Engineer: The target is a winged helix-turn-helix domain-containing protein from a candidate division Zixibacteria bacterium. Its site spans helices, strands and loops rich in charged residues.

Target: MREKIGATAGKIWDTLNDGERVSVSRLPKMVEEKDVIVYQSLGWLAREGKVEYHRKGNGTAVSLVK

Starting nanobody: QVQLVESGGGLVQAGDSLRLSCAASGLTFSTYIMGWFRQAPGREREFVASIDDEDDTSYGTDSVKGRFAISRDNAKNTMYLQMNSLKPEDTAVYYCAAREIGRYGSGYKYWGQGTQVTVSS

Predicted structure:
């Protein structure tokens, strides 16, 4: 597992920590990282059961699992 | 110096509507995500809605979605929360907040003092 994926997962956690539901497509801009790295990091968090997904129109939002 | 000032709260009856405003100074919407949070007595602060720099919106629960609508007026540097079909469980202090986009923002950094919304049955 690349260290950059781990660091980006931490940034995603911090982004979601206030309980906000955030559009998946907006995360790369919010954490200032390439889409590929962000989606890999999000997959890591999802595999660990740390996030949940929500349908949002034609897209997807994500929040932290309580 | 950033300031966020909420207004528009008050006492209303169930089924009524209210529109909250959040006037921002010291920041511009183009570099921030703006949000509404609420806190009822004895409960944890709860995410209500947010709007980002491209007008992408998000809502905290399905009950809030469909009744509340967040919007903004860039010319006035003001964001709004239209609250329709209000219920007693919507009673809380409502806060507007702002977070930076990118490396500067790990969470909501700026918070208003709050405006009370009370919905009686």
């Amino acid at each position: 597992m690349r260290e950059k994926i781990g660091a980006t997962a931490g940034k995603i956690w911090d982004t979601l920590n206030d309980g906000e539901r955030v559009s998946v497509s907006r995360l790369p801009k919010m954490v200032e990282e390439k889409d590929v790295i962000v989606y890999q990091s999000l997959g890591w968090l999802a595999r660990e059961g740390k996030v949940e997904y929500h349908r949002k129109g034609n897209g997807t939002a994500v929040s932290l699992v309580k | 110096q950033v300031q966020l000032v909420e207004s528009g709260g008050g006492l209303v009856q169930a089924g009524d509507s209210l529109r909250l405003s959040c006037a921002a100074s010291g920041l511009t919407f183009s570099t921030y995500i703006m949000g509404w949070f609420r806190q009822a007595p004895g409960r944890e602060r709860e995410f209500v809605a947010s709007i980002d720099d491209e007008d992408d919106t998000s809502y905290g629960t399905d009950s809030v979605k469909g009744r509340f609508a967040i919007s903004r007026d860039n010319a006035k540097n003001t964001m709004y929360l239209q609250m329709n079909s209000l219920k007693p469980e919507d009673t809380a202090v409502y806060y507007c907040a702002a977070r930076e986009i990118g490396r500067y923002g790990s969470g909501y950094k700026y918070w208003g003092q709050g405006t009370q919304v009370t919905v009686s049955s």

Analyst: The structures and binding outcomes are all computed from modelled interfaces, not measured. Numbering runs sequentially along each chain, without an antibody scheme.

Engineer: What about isoleucine in place of the binder's Asp56, with leucine in place of Arg103? Asp56, in CDR2, hydrogen-bonds to target Ser23 and salt-bridges target Lys56; Arg103, in CDR3, pairs with target Glu32.

Analyst: Predicted binding is reduced, and no reliable pose emerges. Hydrophobic side chains cannot keep those salt bridges, which may explain it.

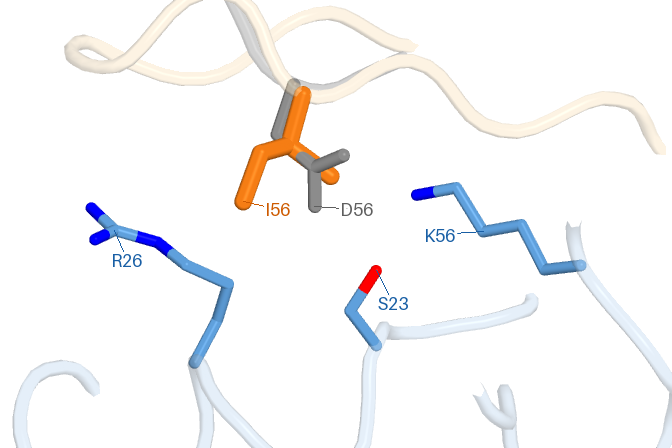
Isoleucine (orange) in place of Asp56 (gray), overlaid on the earlier pose near target Ser23, Arg26 and Lys56 (blue). Throughout, dashed lines are the polar contacts of just the one model drawn; the description keeps to bonds found in a majority of the models.

Engineer: And alanine in place of Asp56, with threonine in place of CDR2's Ser50, which hydrogen-bonds to target Glu20?

Analyst: This design also underperforms the start in silico. Its placement is uncertain, though removing the aspartate is again a plausible cause.

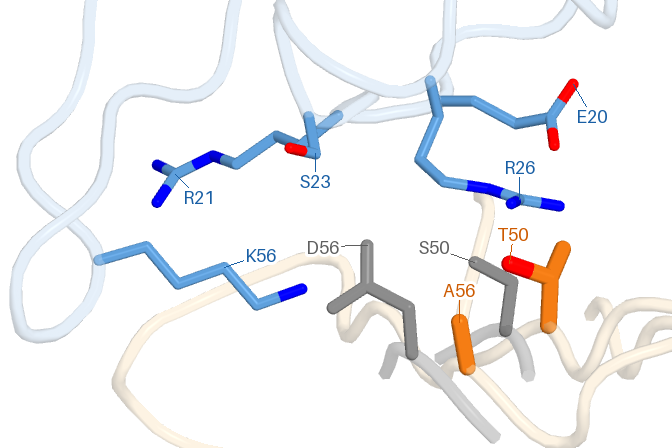
Alanine at 56 and threonine at 50, with target Glu20, Ser23 and Lys56.

Engineer: Lysine in place of Ser106, which rests against target Asp14 from CDR3?

Analyst: Predicted binding is essentially unchanged. Lysine only grazes Asp14, and binder Arg45 loses its salt bridge to target Asp18.

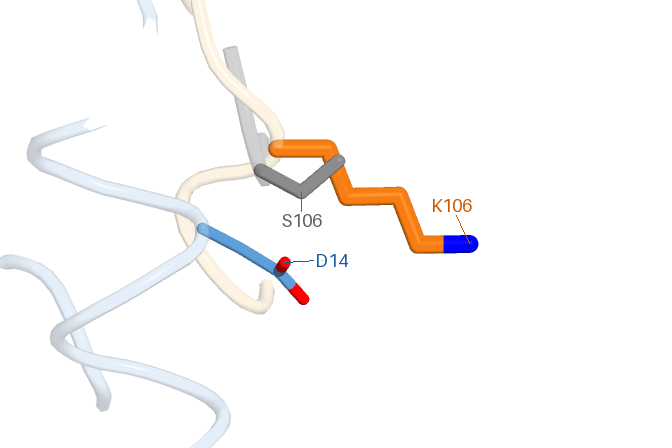
Lysine in place of Ser106, beside target Asp14.

Engineer: Threonine in place of that same serine?

Analyst: Again there is no clear predicted change, so the start stays. Threonine keeps the packing, while the Arg45 bridge disappears. Position 106 seems tolerant.

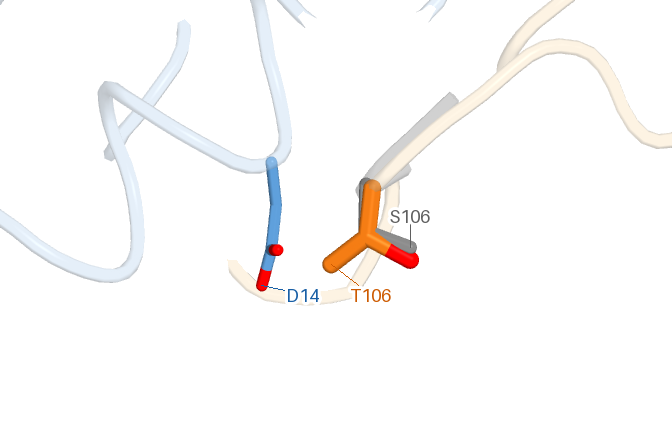
Threonine in place of Ser106, beside target Asp14.

Engineer: Glutamine in place of Glu54, with phenylalanine in place of Arg99? The CDR2 glutamate pairs with target Arg26 and Lys29; the CDR3 arginine pairs with target Glu20 and touches Thr15 and Met30.

Analyst: That is a predicted loss, without a dependable pose. Both substitutions remove charges that probably complement the site.

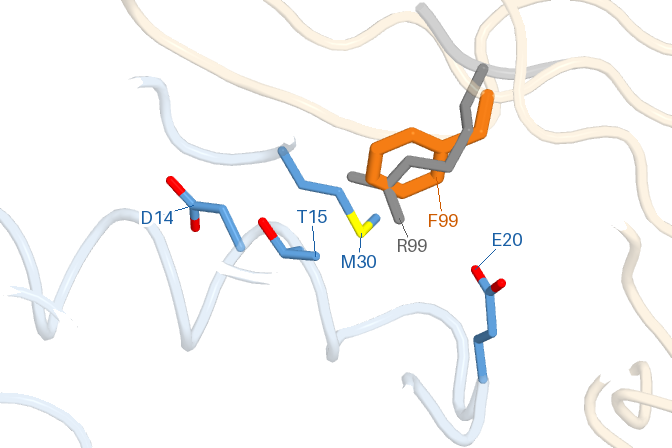
Phenylalanine in place of Arg99, overlaid on the earlier pose near target Thr15, Glu20 and Met30.

Engineer: In CDR3, glutamine in place of Tyr104 and arginine in place of Tyr108? The former has no stable contact; the latter packs against and hydrogen-bonds to target Asp18 and Glu20.

Analyst: Predicted binding is improved, making this the best design so far. Gln104 hydrogen-bonds to target Lys11 and, through backbone, Glu32, while Arg108 finds no lasting partner. The new bonds may help, but neighboring contacts also rearrange, and neither substitution is isolated.

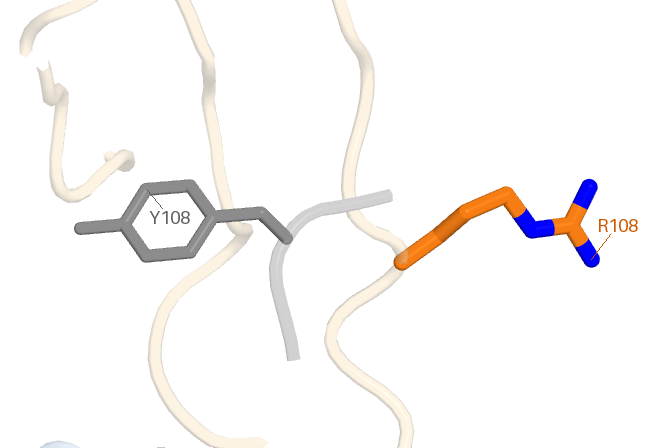
Arginine in place of Tyr108, with the old binder overlaid on the new pose.

Engineer: Building on that, asparagine in place of CDR2's Ser58, which hydrogen-bonds to target Lys56 and the backbone of Arg21?

Analyst: It brings a predicted gain and is kept. Asparagine packs against both and hydrogen-bonds to target Ser23 and Lys56. Its longer amide probably spans those partners better.

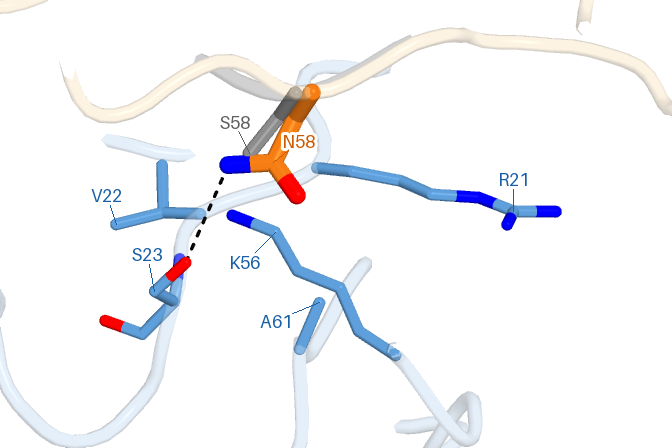
Asparagine in place of Ser58, among target Arg21, Ser23 and Lys56.

Engineer: And tyrosine in place of Asn58, amid those three partners?

Analyst: Predicted binding is far weaker. Tyrosine touches all three but loses the hydrogen bonds, and binder Asp56 loses its bonds to target Ser23 and Lys56. The ring likely crowds this polar network.

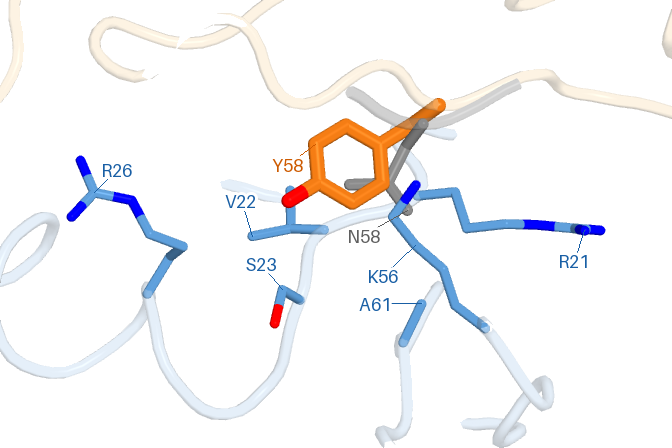
Tyrosine in place of Asn58, among target Arg21, Ser23 and Lys56.

Engineer: Asparagine in place of CDR3's Gly105, which just brushes target Lys11 and Met30?

Analyst: The prediction is about level, so glycine stays. Asparagine makes no persistent contact, suggesting a peripheral position.

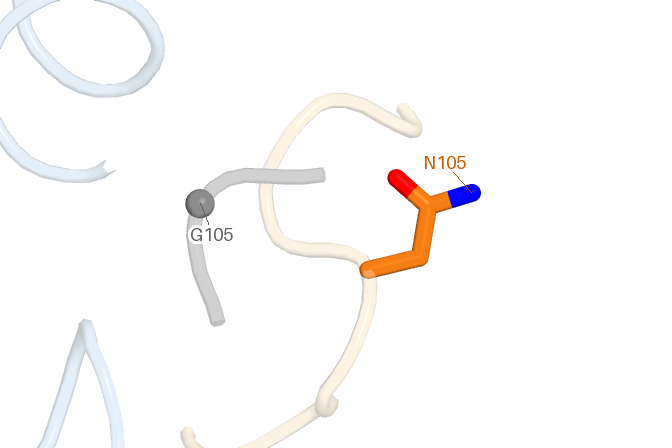
Asparagine in place of Gly105, with the old binder overlaid on the new pose.

Engineer: Serine in place of Ile33, with alanine in place of Ser50? Ile33, in CDR1, lies against target Met30; Ser50 now only skims target Arg21.

Analyst: The pair outperforms the best design so far in silico, and both carry forward. Ser33 hardly reaches Met30 and Ala50 has no regular partner, so the contacts do not explain the gain.

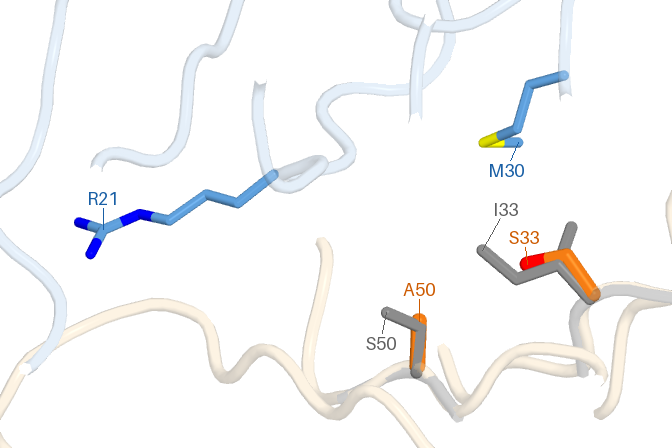
Serine at 33 and alanine at 50, with target Arg21 and Met30.

Engineer: Isoleucine in place of CDR3's Gly102, whose backbone hydrogen-bonds to that of target Met30?

Analyst: By the model, this is less likely to bind. Isoleucine leans on target Glu32, but the backbone bond goes, as does binder Arg99's bridge to target Glu20. Glycine may permit a loop shape that a branched residue resists.

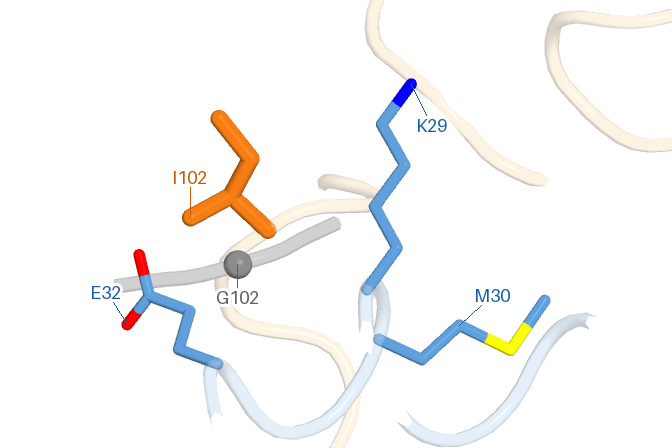
Isoleucine in place of Gly102, near target Met30 and Glu32.

Engineer: Glutamate in place of Asp56, with aspartate in place of Asn58? Both current residues bond to target Ser23 and Lys56.

Analyst: The predicted loss is large. Both acids pair with Lys56, but neither hydrogen-bonds to Ser23, and binder Arg45 and Trp111 lose target Asp18. Extra charge apparently cannot replace a precise fit.

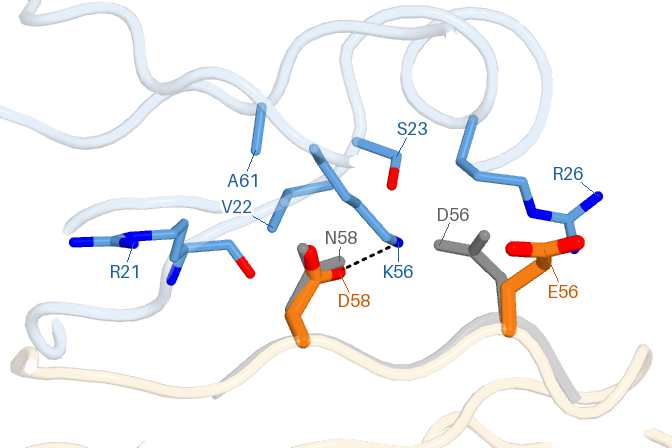
Glutamate at 56 and aspartate at 58, with target Arg21, Ser23 and Lys56.

Engineer: Methionine in place of CDR3's Lys109, which currently salt-bridges target Asp18 and Glu20?

Analyst: Predicted binding is sharply reduced. Methionine holds neither, the pose shifts, and framework residues Phe37 and Trp111 lose packing contacts. The positive charge probably anchors the binder on this acidic loop.

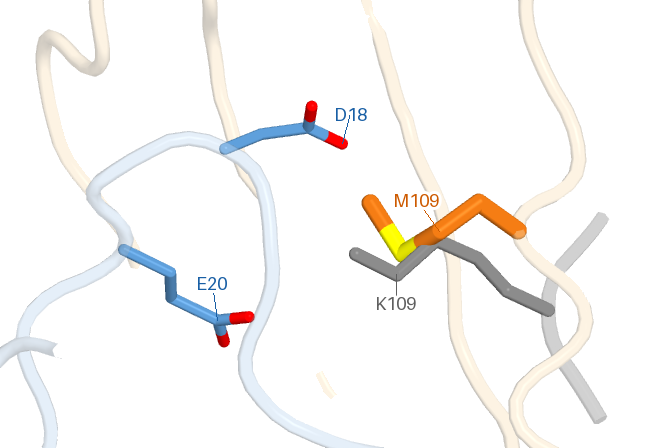
Methionine in place of Lys109, near target Asp18 and Glu20.

Engineer: In CDR2, histidine in place of Asp52 and glutamate in place of Thr57? Asp52 pairs with target Arg26; Thr57 makes a backbone hydrogen bond to target Lys56.

Analyst: This design greatly underperforms in silico. Glu57 keeps the backbone bond, while His52 lies against target Arg26 and Met30 without a salt bridge. Binder Asp53 and Glu54 also lose bridges, suggesting a disrupted acidic cluster.

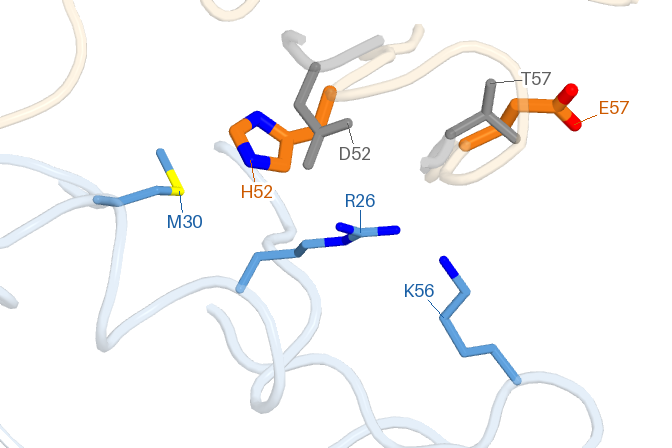
Histidine at 52 and glutamate at 57, with target Arg26, Met30 and Lys56.

Engineer: Glutamate in place of Asp56, with methionine in place of Arg103? Asp56 touches target Ser23, Arg26 and Lys56; Arg103 now scarcely reaches target Glu32.

Analyst: Predicted binding is much weaker. Glu56 keeps the Ser23 and Lys56 bonds but not the Arg26 packing, and Met103 has no stable contact. These modest changes do not explain so large a drop.

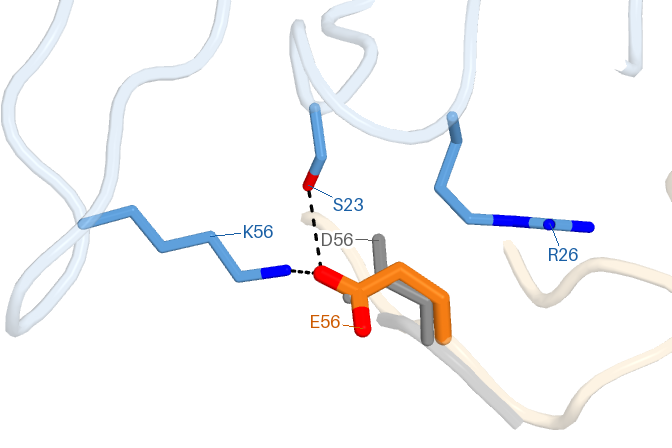
Glutamate in place of Asp56, near target Ser23, Arg26 and Lys56.

Engineer: In CDR2, serine in place of Asp53 and asparagine in place of Tyr59? Asp53 pairs with target Arg26 and Lys29; Tyr59 grazes target Arg21.

Analyst: The model finds this far less likely to bind and gives no trustworthy pose. Removing an acid that faces two basic residues is a plausible cause, though Tyr59 may matter too.

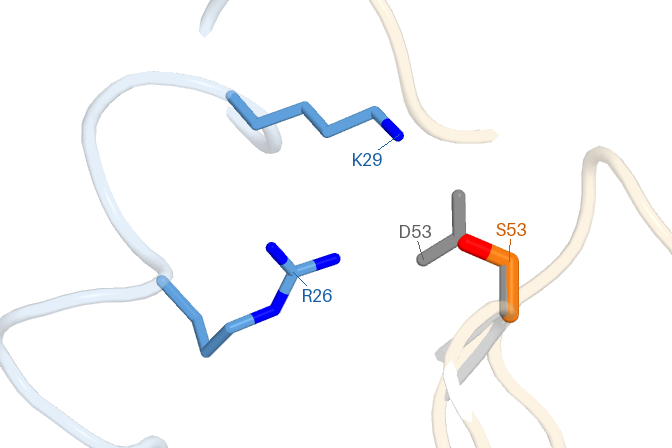
Serine in place of Asp53, overlaid on the earlier pose near target Arg26 and Lys29.

Engineer: Threonine in place of Arg99, with leucine in place of Lys109? Both basic residues pair with target Glu20, and the lysine also with Asp18.

Analyst: A large predicted loss follows. The pose is unresolved, but the acidic loop presumably needs those positive partners.

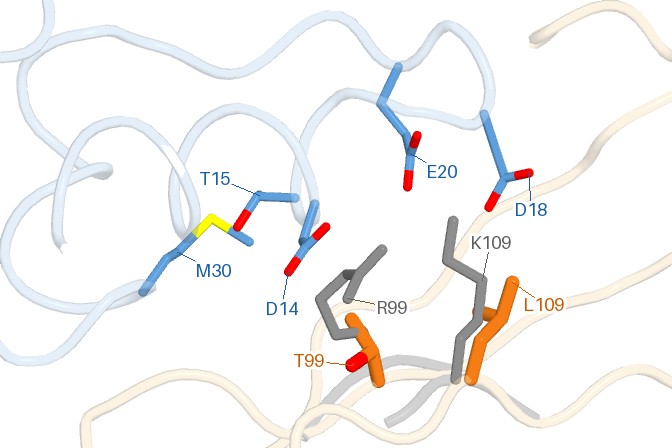
Threonine at 99 and leucine at 109, overlaid on the earlier pose near target Asp18 and Glu20.

Engineer: Which design is best overall?

Analyst: The one carrying Ser33, Ala50, Asn58, Gln104 and Arg108. Its predicted binding is far stronger than the start's, with moderate confidence in the interface.

Final design: QVQLVESGGGLVQAGDSLRLSCAASGLTFSTYSMGWFRQAPGREREFVAAIDDEDDTNYGTDSVKGRFAISRDNAKNTMYLQMNSLKPEDTAVYYCAAREIGRQGSGRKYWGQGTQVTVSS

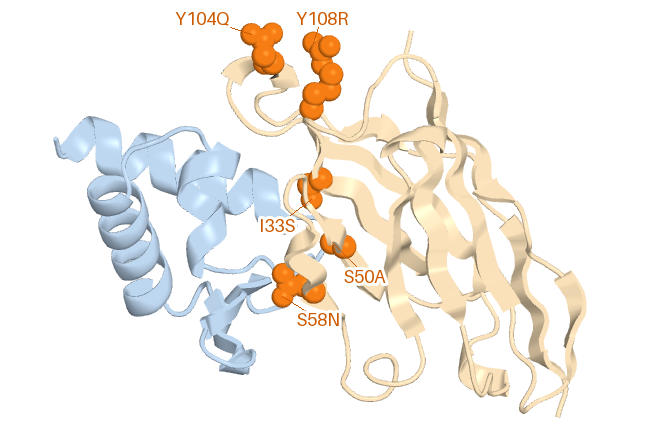
The final complex, with the target pale blue, the binder pale orange and substituted side chains as orange spheres.

Engineer: What does this target want from a binder?

Analyst: The predictions favor matching two charged patches. Binder acids at 52, 53 and 54 face the target's helical Arg26 and Lys29. Binder Arg99 and Lys109 meet the target's Asp18 and Glu20 loop, supported by framework Phe37, Arg45, Phe47 and Trp111. Of these charges, only Lys109 is changed alone.

They also favor compact polar binder residues, Asp56 and Asn58, beside target Ser23 and Lys56, along with glycine at binder position 102 and, jointly, small residues at 33 and 50. They disfavor removing the paired charges, adding bulk at 58 or 102, and probably replacing Asp56, though that evidence comes only from double substitutions.